The target is a cadherin domain of human protocadherin-15, a protein of the tip links in inner-ear hair cells. The binding site centres on the target's strand from Val19 to Ser23 and the loop that follows it.

Target sequence: QEEYRPPPVSELATKGTMVGVISAAAINQSIVYSIVSGNEEDTFGINNITGVIYVNGPLDYETRTSYVLRVQADSLEVVLANLRVPSKSNTAKVYIEIQDENNHPPVF

Starting binder, an 85-residue miniprotein: SSDDIPIKFIPANSDPKILIKILKTQMLIHMLSIIKIALKRELEKAEDSGNRRKARAIKIGIYLIQKMITMLNKRLQKLEDEASQ

All structures and binding effects here are computed predictions, not experimental findings. Edits are always to the binder, and each mutant is made from the current lead, initially the starting design.

## Mutant 1

Binder Ala12 pairs backbones with target Val19, and Asn73 hydrogen-bonds to the backbone of target Ala26, Ile27 and Gln29. If built, would an Ala12Gln, Asn73His mutant beat the current lead?

Prediction: Probably not; it would fall far short. No reliable binding arrangement emerges. Larger side chains may crowd these close backbone contacts, though either edit could be responsible.

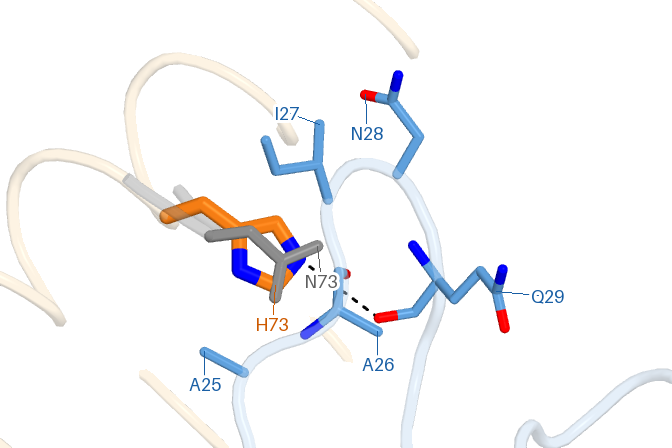
Asn73His near target Ala26, Ile27 and Gln29, with the old side chain gray, the new one orange and target residues blue. Only one of the repeated predictions is pictured each time, with dashes for its possible hydrogen bonds; the text goes by what most predictions agree on, which may be fewer bonds.

## Mutant 2

Binder Ile29 rests against target Ser30, and Leu76 against target Ala25. True or false: Ile29Lys with Leu76Gln changes binding very little.

Prediction: False; modelled binding deteriorates. Gln76 hydrogen-bonds to target Ser23, but Lys29 only grazes the target. The new bond may not repay the lost nonpolar contact.

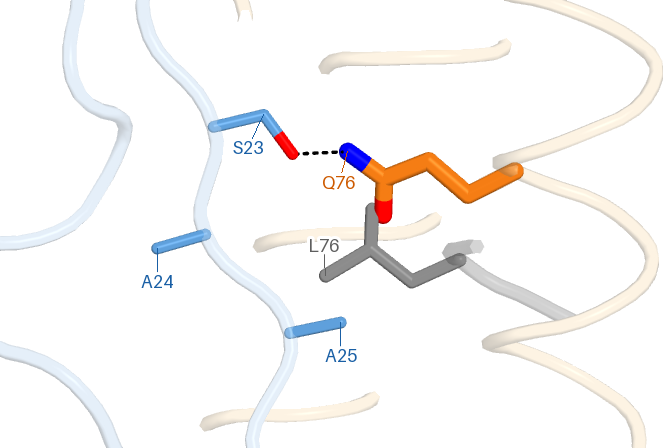
Leu76Gln beside target Ser23, Ala24 and Ala25.

## Mutant 3

Binder Ile5 contacts target Ala24 and Ala26, Pro6 makes little contact, and Asn73 bonds to the target's loop backbone. What is the outcome of Ile5Tyr, Pro6Asp and Asn73Leu?

Prediction: A reduction in expected binding. Tyr5 reaches target Ile31 and Asn90, and Asp6 pairs backbones with target Ala25. Leucine's side chain cannot make Asn73's hydrogen bonds, which may outweigh these additions.

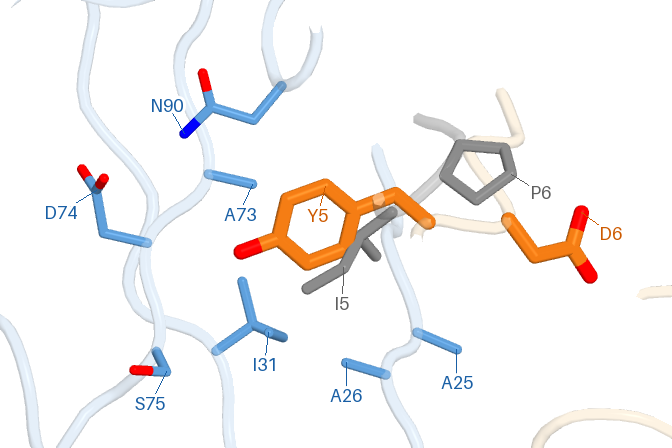
Ile5Tyr and Pro6Asp near target Ala25, Ala26, Ile31 and Asn90.

## Mutant 4

Binder Phe9 nestles among target Tyr4, Pro6, Val19, Gly20, Ile22 and Val94, while Pro11 skims the surface. Gain, loss or no change from Phe9Ile with Pro11Ile?

Prediction: A large loss, with no dependable modelled complex. Isoleucine may underfill the ring's hydrophobic site, and replacing proline may also loosen the binder's strand.

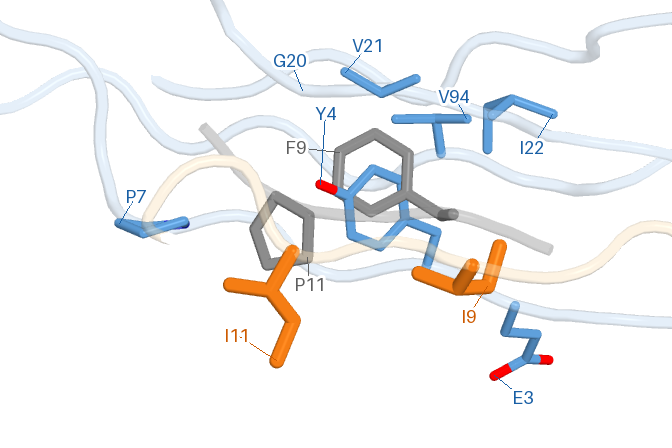
Phe9Ile and Pro11Ile near target Tyr4, Gly20, Ile22 and Val94.

## Mutant 5

Binder Ala12 lies against target Met18 and Val19, while Thr70 brushes target Ile27 and Asn28. Is Ala12Val with Thr70Asn harmful or helpful?

Prediction: Very harmful, apparently. Both positions keep their contacts, so these explain little. Binder Phe9 does lose touch with target Val19, hinting that valine's bulk shifts the strand.

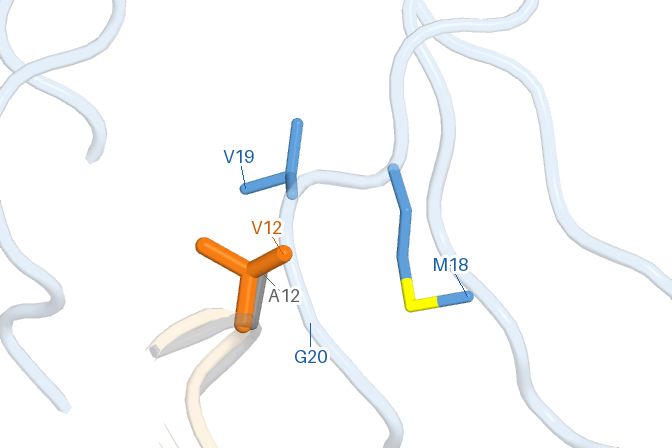
Ala12Val beside target Met18, Val19 and Gly20.

## Mutant 6

Binder Asp3 has no lasting contact, Ile5 touches target Ala24 and Ala26, and Phe9 occupies its hydrophobic site. Can a mutant with Asp3Gly, Ile5Leu and Phe9Tyr out-bind the current lead?

Prediction: No, it is expected to fall far short. Tyr9 hydrogen-bonds to target Val19's backbone but leaves Val94, and binder Ala12 loses its bond to Val19. The added hydroxyl may disturb the strand pairing, although the other edits could contribute.

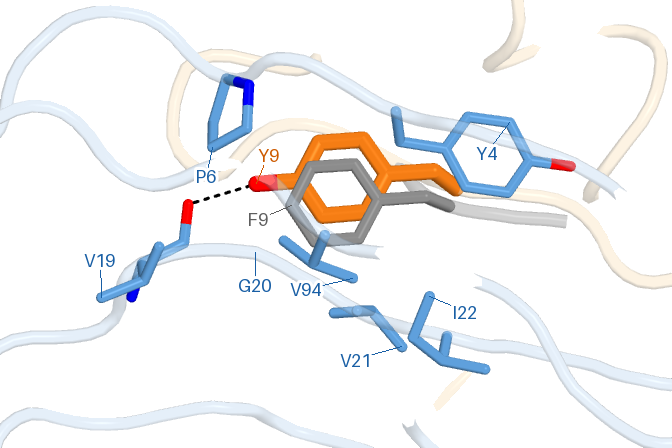
Phe9Tyr among target Tyr4, Val19, Ile22 and Val94.

## Mutant 7

Binder Asp3 makes no steady contact, and Ile29 touches target Ser30. Would an Asp3Asn, Ile29Arg mutant bind better than the current lead?

Prediction: Most likely, yes, and both edits are carried forward. Asn3 only brushes target Ser89, while Arg29 lies along target Ser30 and Ile31 and hydrogen-bonds to Tyr33 and the Ala24 backbone. Since lysine made little contact here, arginine's reach and multiple donors probably matter more than charge alone.

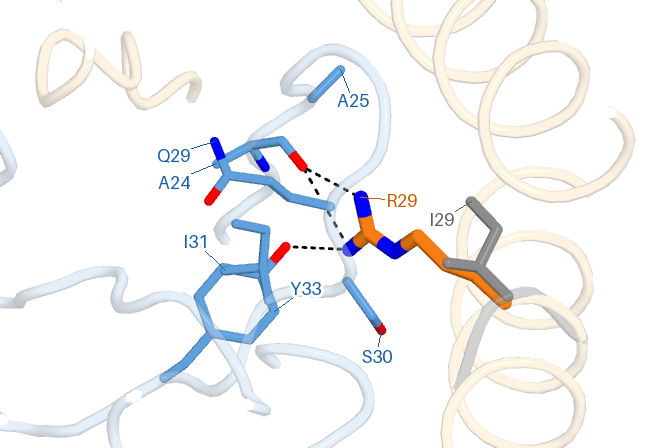
Ile29Arg near target Ala24, Ser30, Ile31 and Tyr33.

## Mutant 8

Binder Ile5 now touches target Ile31, Ile7 sits among target Ile22, Val71, Ala73 and Ala92, and Thr70 hydrogen-bonds to target Asn28. True or false: Ile5Pro, Ile7Met and Thr70Ser together change binding very little.

Prediction: False; computed binding weakens. Pro5 trades Ile31 for a backbone bond to target Asn90, Met7 misses Val71, and Ser70 drops the Asn28 bond. Looser nonpolar contact is a plausible cause.

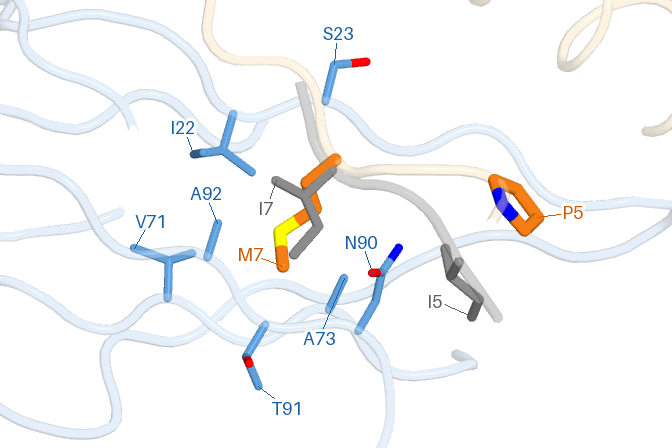
Ile7Met and Ile5Pro near target Ile22, Val71, Ala73 and Asn90.

## Mutant 9

Binder Leu19 rests on target Val21, while Asp4 and Leu76 sit at the margins of the site. What follows from Asp4Arg, Leu19Phe and Leu76Val?

Prediction: A large reduction in modelled binding. Arg4 forms a salt bridge with target Glu2, Phe19 spreads across target Met18, Gly20 and Val21, and Val76 meets target Ala25. These added contacts leave the decline unexplained.

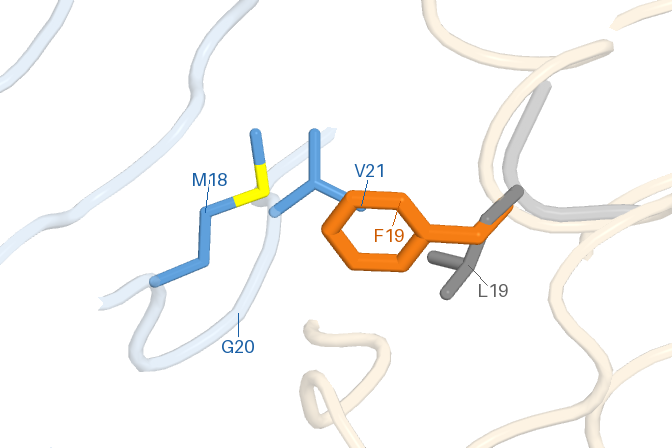
Leu19Phe against target Met18, Gly20 and Val21.

## Mutant 10

Binder Asp4 grazes target Ser89, Leu19 touches target Val21, and Gln66 grazes target Asn28. Gain, loss or no change from Asp4Pro, Leu19Ile and Gln66Asn?

Prediction: A gain, and all three edits join the current lead. Ile19 shifts to target Met18, and Asn66 settles against Asn28. Pro4 adds no contact but may stiffen the binder's loop; the credit cannot be divided.

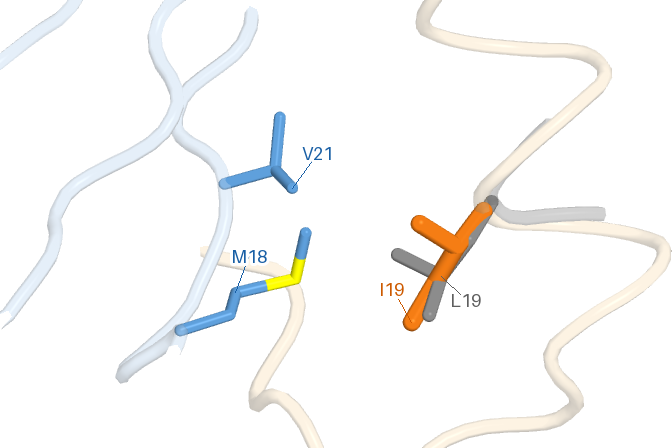
Leu19Ile near target Met18 and Val21.

## Mutant 11

Binder Pro6 lightly touches target Ser23 and Ala24, and His30 leans on target Ile49. Is Pro6Asn with His30Val harmful or helpful?

Prediction: Harmful, apparently. Asn6 stays peripheral, while Val30 keeps Ile49 and bonds through its backbone to target Ser30. The contacts offer no clear cause, though a β-branched valine may suit the helix poorly.

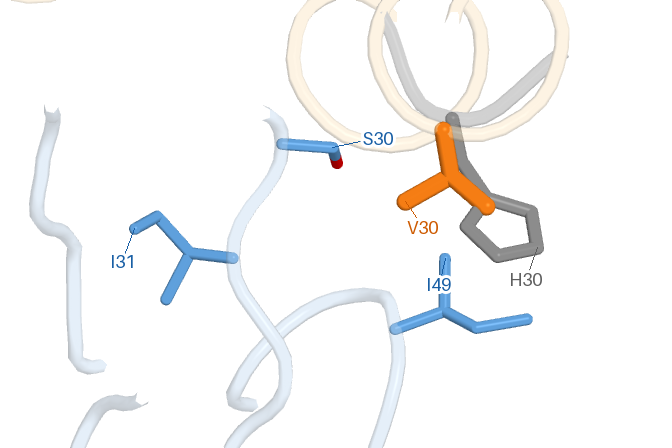
His30Val near target Ser30, Ile31 and Ile49.

## Mutant 12

Binder Lys8 pairs backbones with target Ser23, which Leu76 only skims. Can a Lys8Asp, Leu76Tyr mutant out-bind the current lead?

Prediction: No, it is predicted to fall well short. Asp8 keeps the pairing and Tyr76 hydrogen-bonds to Ser23, but binder Gln26, Arg29 and Glu80 each lose a contact. Tyrosine may crowd this area, and aspartate generally favors strands poorly.

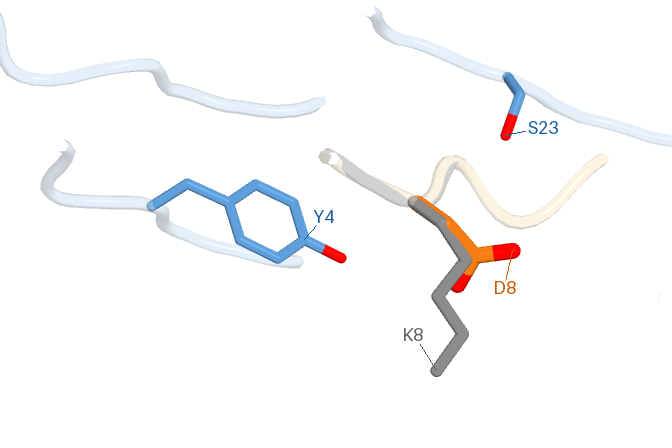
Lys8Asp near target Tyr4 and Ser23.

## Mutant 13

Binder Leu23 contacts target Val21 and Val52, and Thr70 hydrogen-bonds to target Asn28. If made, would a Leu23Ile, Thr70Asn mutant beat the current lead?

Prediction: Most likely, yes, so both edits are kept. Ile23 touches target Thr50 and Val52, and Asn70 bonds to both the side chain and backbone of Asn28, which may secure that loop. Asn70 lacked these bonds in mutant 5, so any benefit seems to depend on its surroundings.

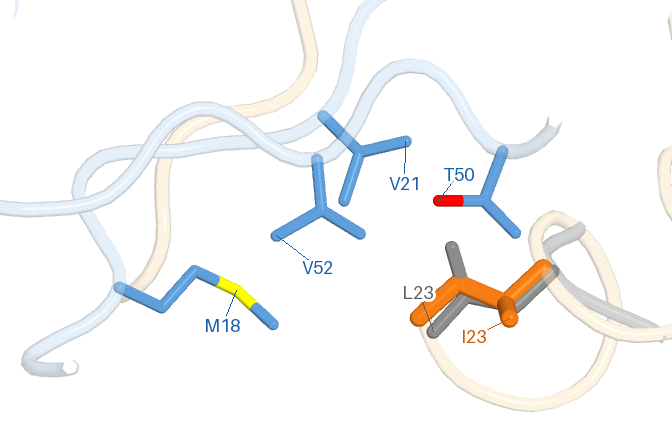
Leu23Ile near target Val21, Thr50 and Val52.

## Mutant 14

Binder Ile7 fills the pocket by target Ile22, Val71 and Ala92, and Asn70 holds target Asn28. True or false: Ile7Lys with Asn70Tyr changes binding very little.

Prediction: False; expected binding declines. Lys7 scarcely meets the target, and Tyr70 has no lasting contact. A charge probably suits this nonpolar pocket badly, and the lost Asn28 bonds may add to the cost.

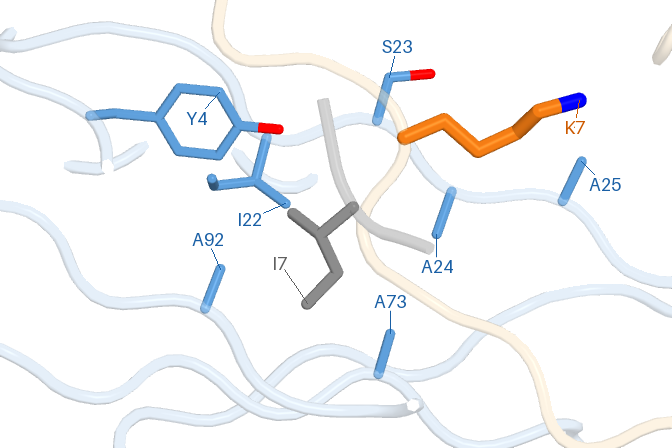
Ile7Lys near target Tyr4, Ile22, Ala73 and Ala92.

## Mutant 15

Binder Pro6 remains peripheral, while Gln26 hydrogen-bonds to target Tyr33 and the backbone of Ile22 and Thr50. What is the outcome of Pro6Asn with Gln26Ser?

Prediction: No meaningful shift, and the current lead stays. Asn6 makes little contact, and the short Ser26 loses glutamine's bonds. Those bonds may yield little net benefit, since burying polar groups costs their bonds to water.

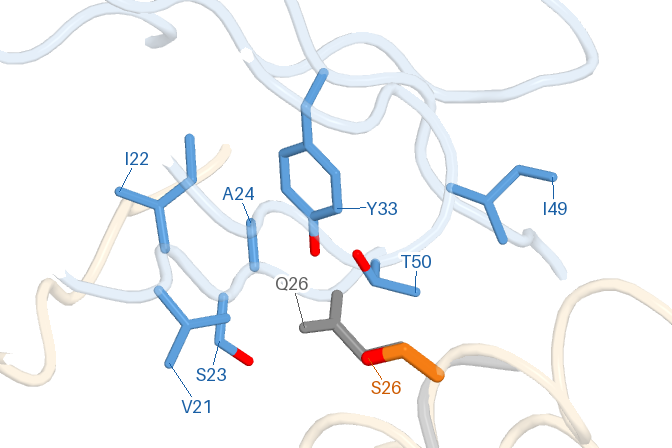
Gln26Ser near target Ile22, Tyr33, Ile49 and Thr50.

## Mutant 16

Binder Asn13 touches target Pro7, His30 touches target Ile49, and Lys36 bonds to target Asn28's backbone. Gain, loss or no change from Asn13Tyr, His30Ile and Lys36His?

Prediction: A loss. Tyr13 keeps Pro7 and Ile30 adds target Ser30 and Leu76, but His36 loses steady contact. The missing lysine bond may matter, as may another β-branched residue at position 30.

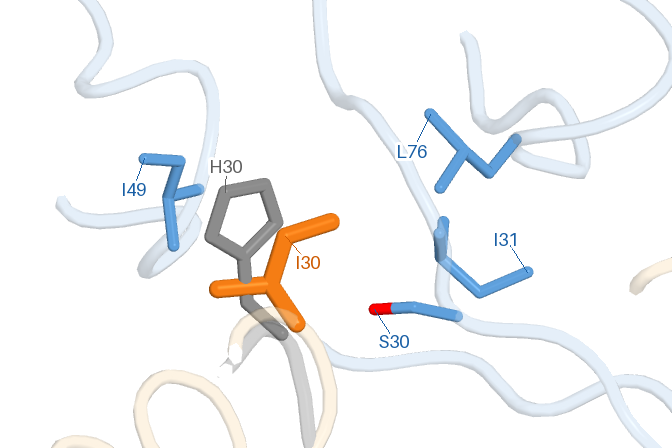
His30Ile near target Ser30, Ile49 and Leu76.

## Mutant 17

Binder Ile5 now lies against target Ile31, Ala73 and Asp74, and Ile7 fills its pocket. Is Ile5His with Ile7Glu harmful or helpful?

Prediction: Harmful, apparently. His5 moves to target Ala25, and Glu7 keeps target Ile22 and Ala73 but leaves Val71 and Ala92. As with lysine, the pocket probably disfavors a charge.

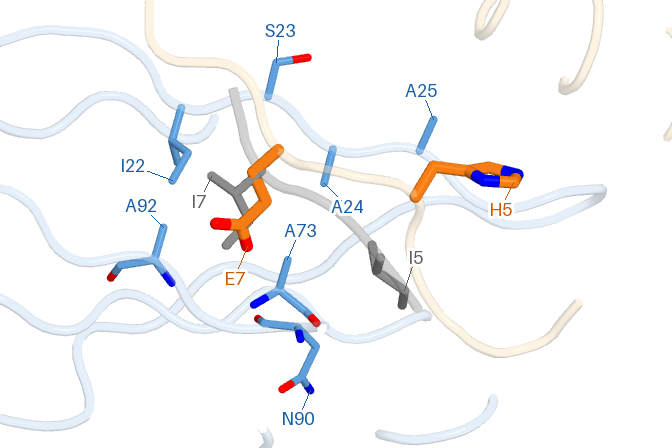
Ile7Glu and Ile5His near target Ile22, Ala25, Ala73 and Ala92.

## What the target wants

The best design is mutant 13, carrying Asp3Asn, Asp4Pro, Leu19Ile, Leu23Ile, Ile29Arg, Gln66Asn and Thr70Asn. It is predicted to bind far better than the start, with a confidently modelled interface.

Final sequence: SSNPIPIKFIPANSDPKIIIKIIKTQMLRHMLSIIKIALKRELEKAEDSGNRRKARAIKIGIYLINKMINMLNKRLQKLEDEASQ

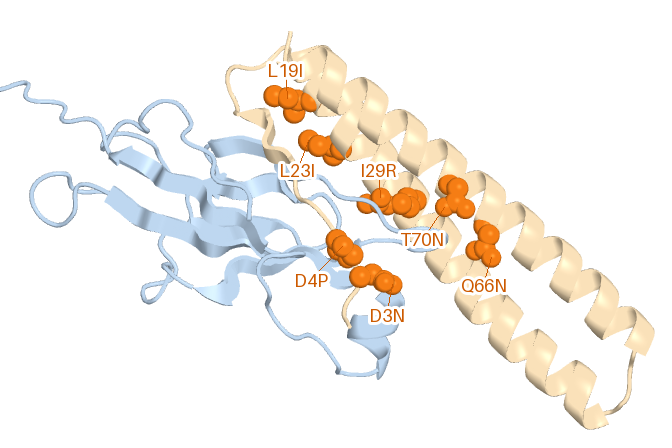
The whole final complex, with the target pale blue, the binder pale orange and side chains that differ from the start as orange spheres.

The predictions favor a binder strand that pairs with target Val19 to Ser23 through the backbone of positions 8, 10 and 12. Around it, they favor isoleucine at 5 and 7, phenylalanine at 9 and a small alanine at 12.

On the binder's helices, they favor isoleucine at 19 and 23 against target Met18 and Val52. Along the target's loop from Ala24 to Ser30, polar side chains are preferred: Arg29, Lys36 and asparagines at 66, 70 and 73. Binder Gln26 appears replaceable despite its hydrogen bonds.

The predictions argue against a charge at 7, extra bulk at 12, β-branching at 30, and replacing Phe9, Asn73 or Leu76. Because every mutant combines edits, these single-position preferences remain inferences, and added contacts alone do not guarantee better predicted binding.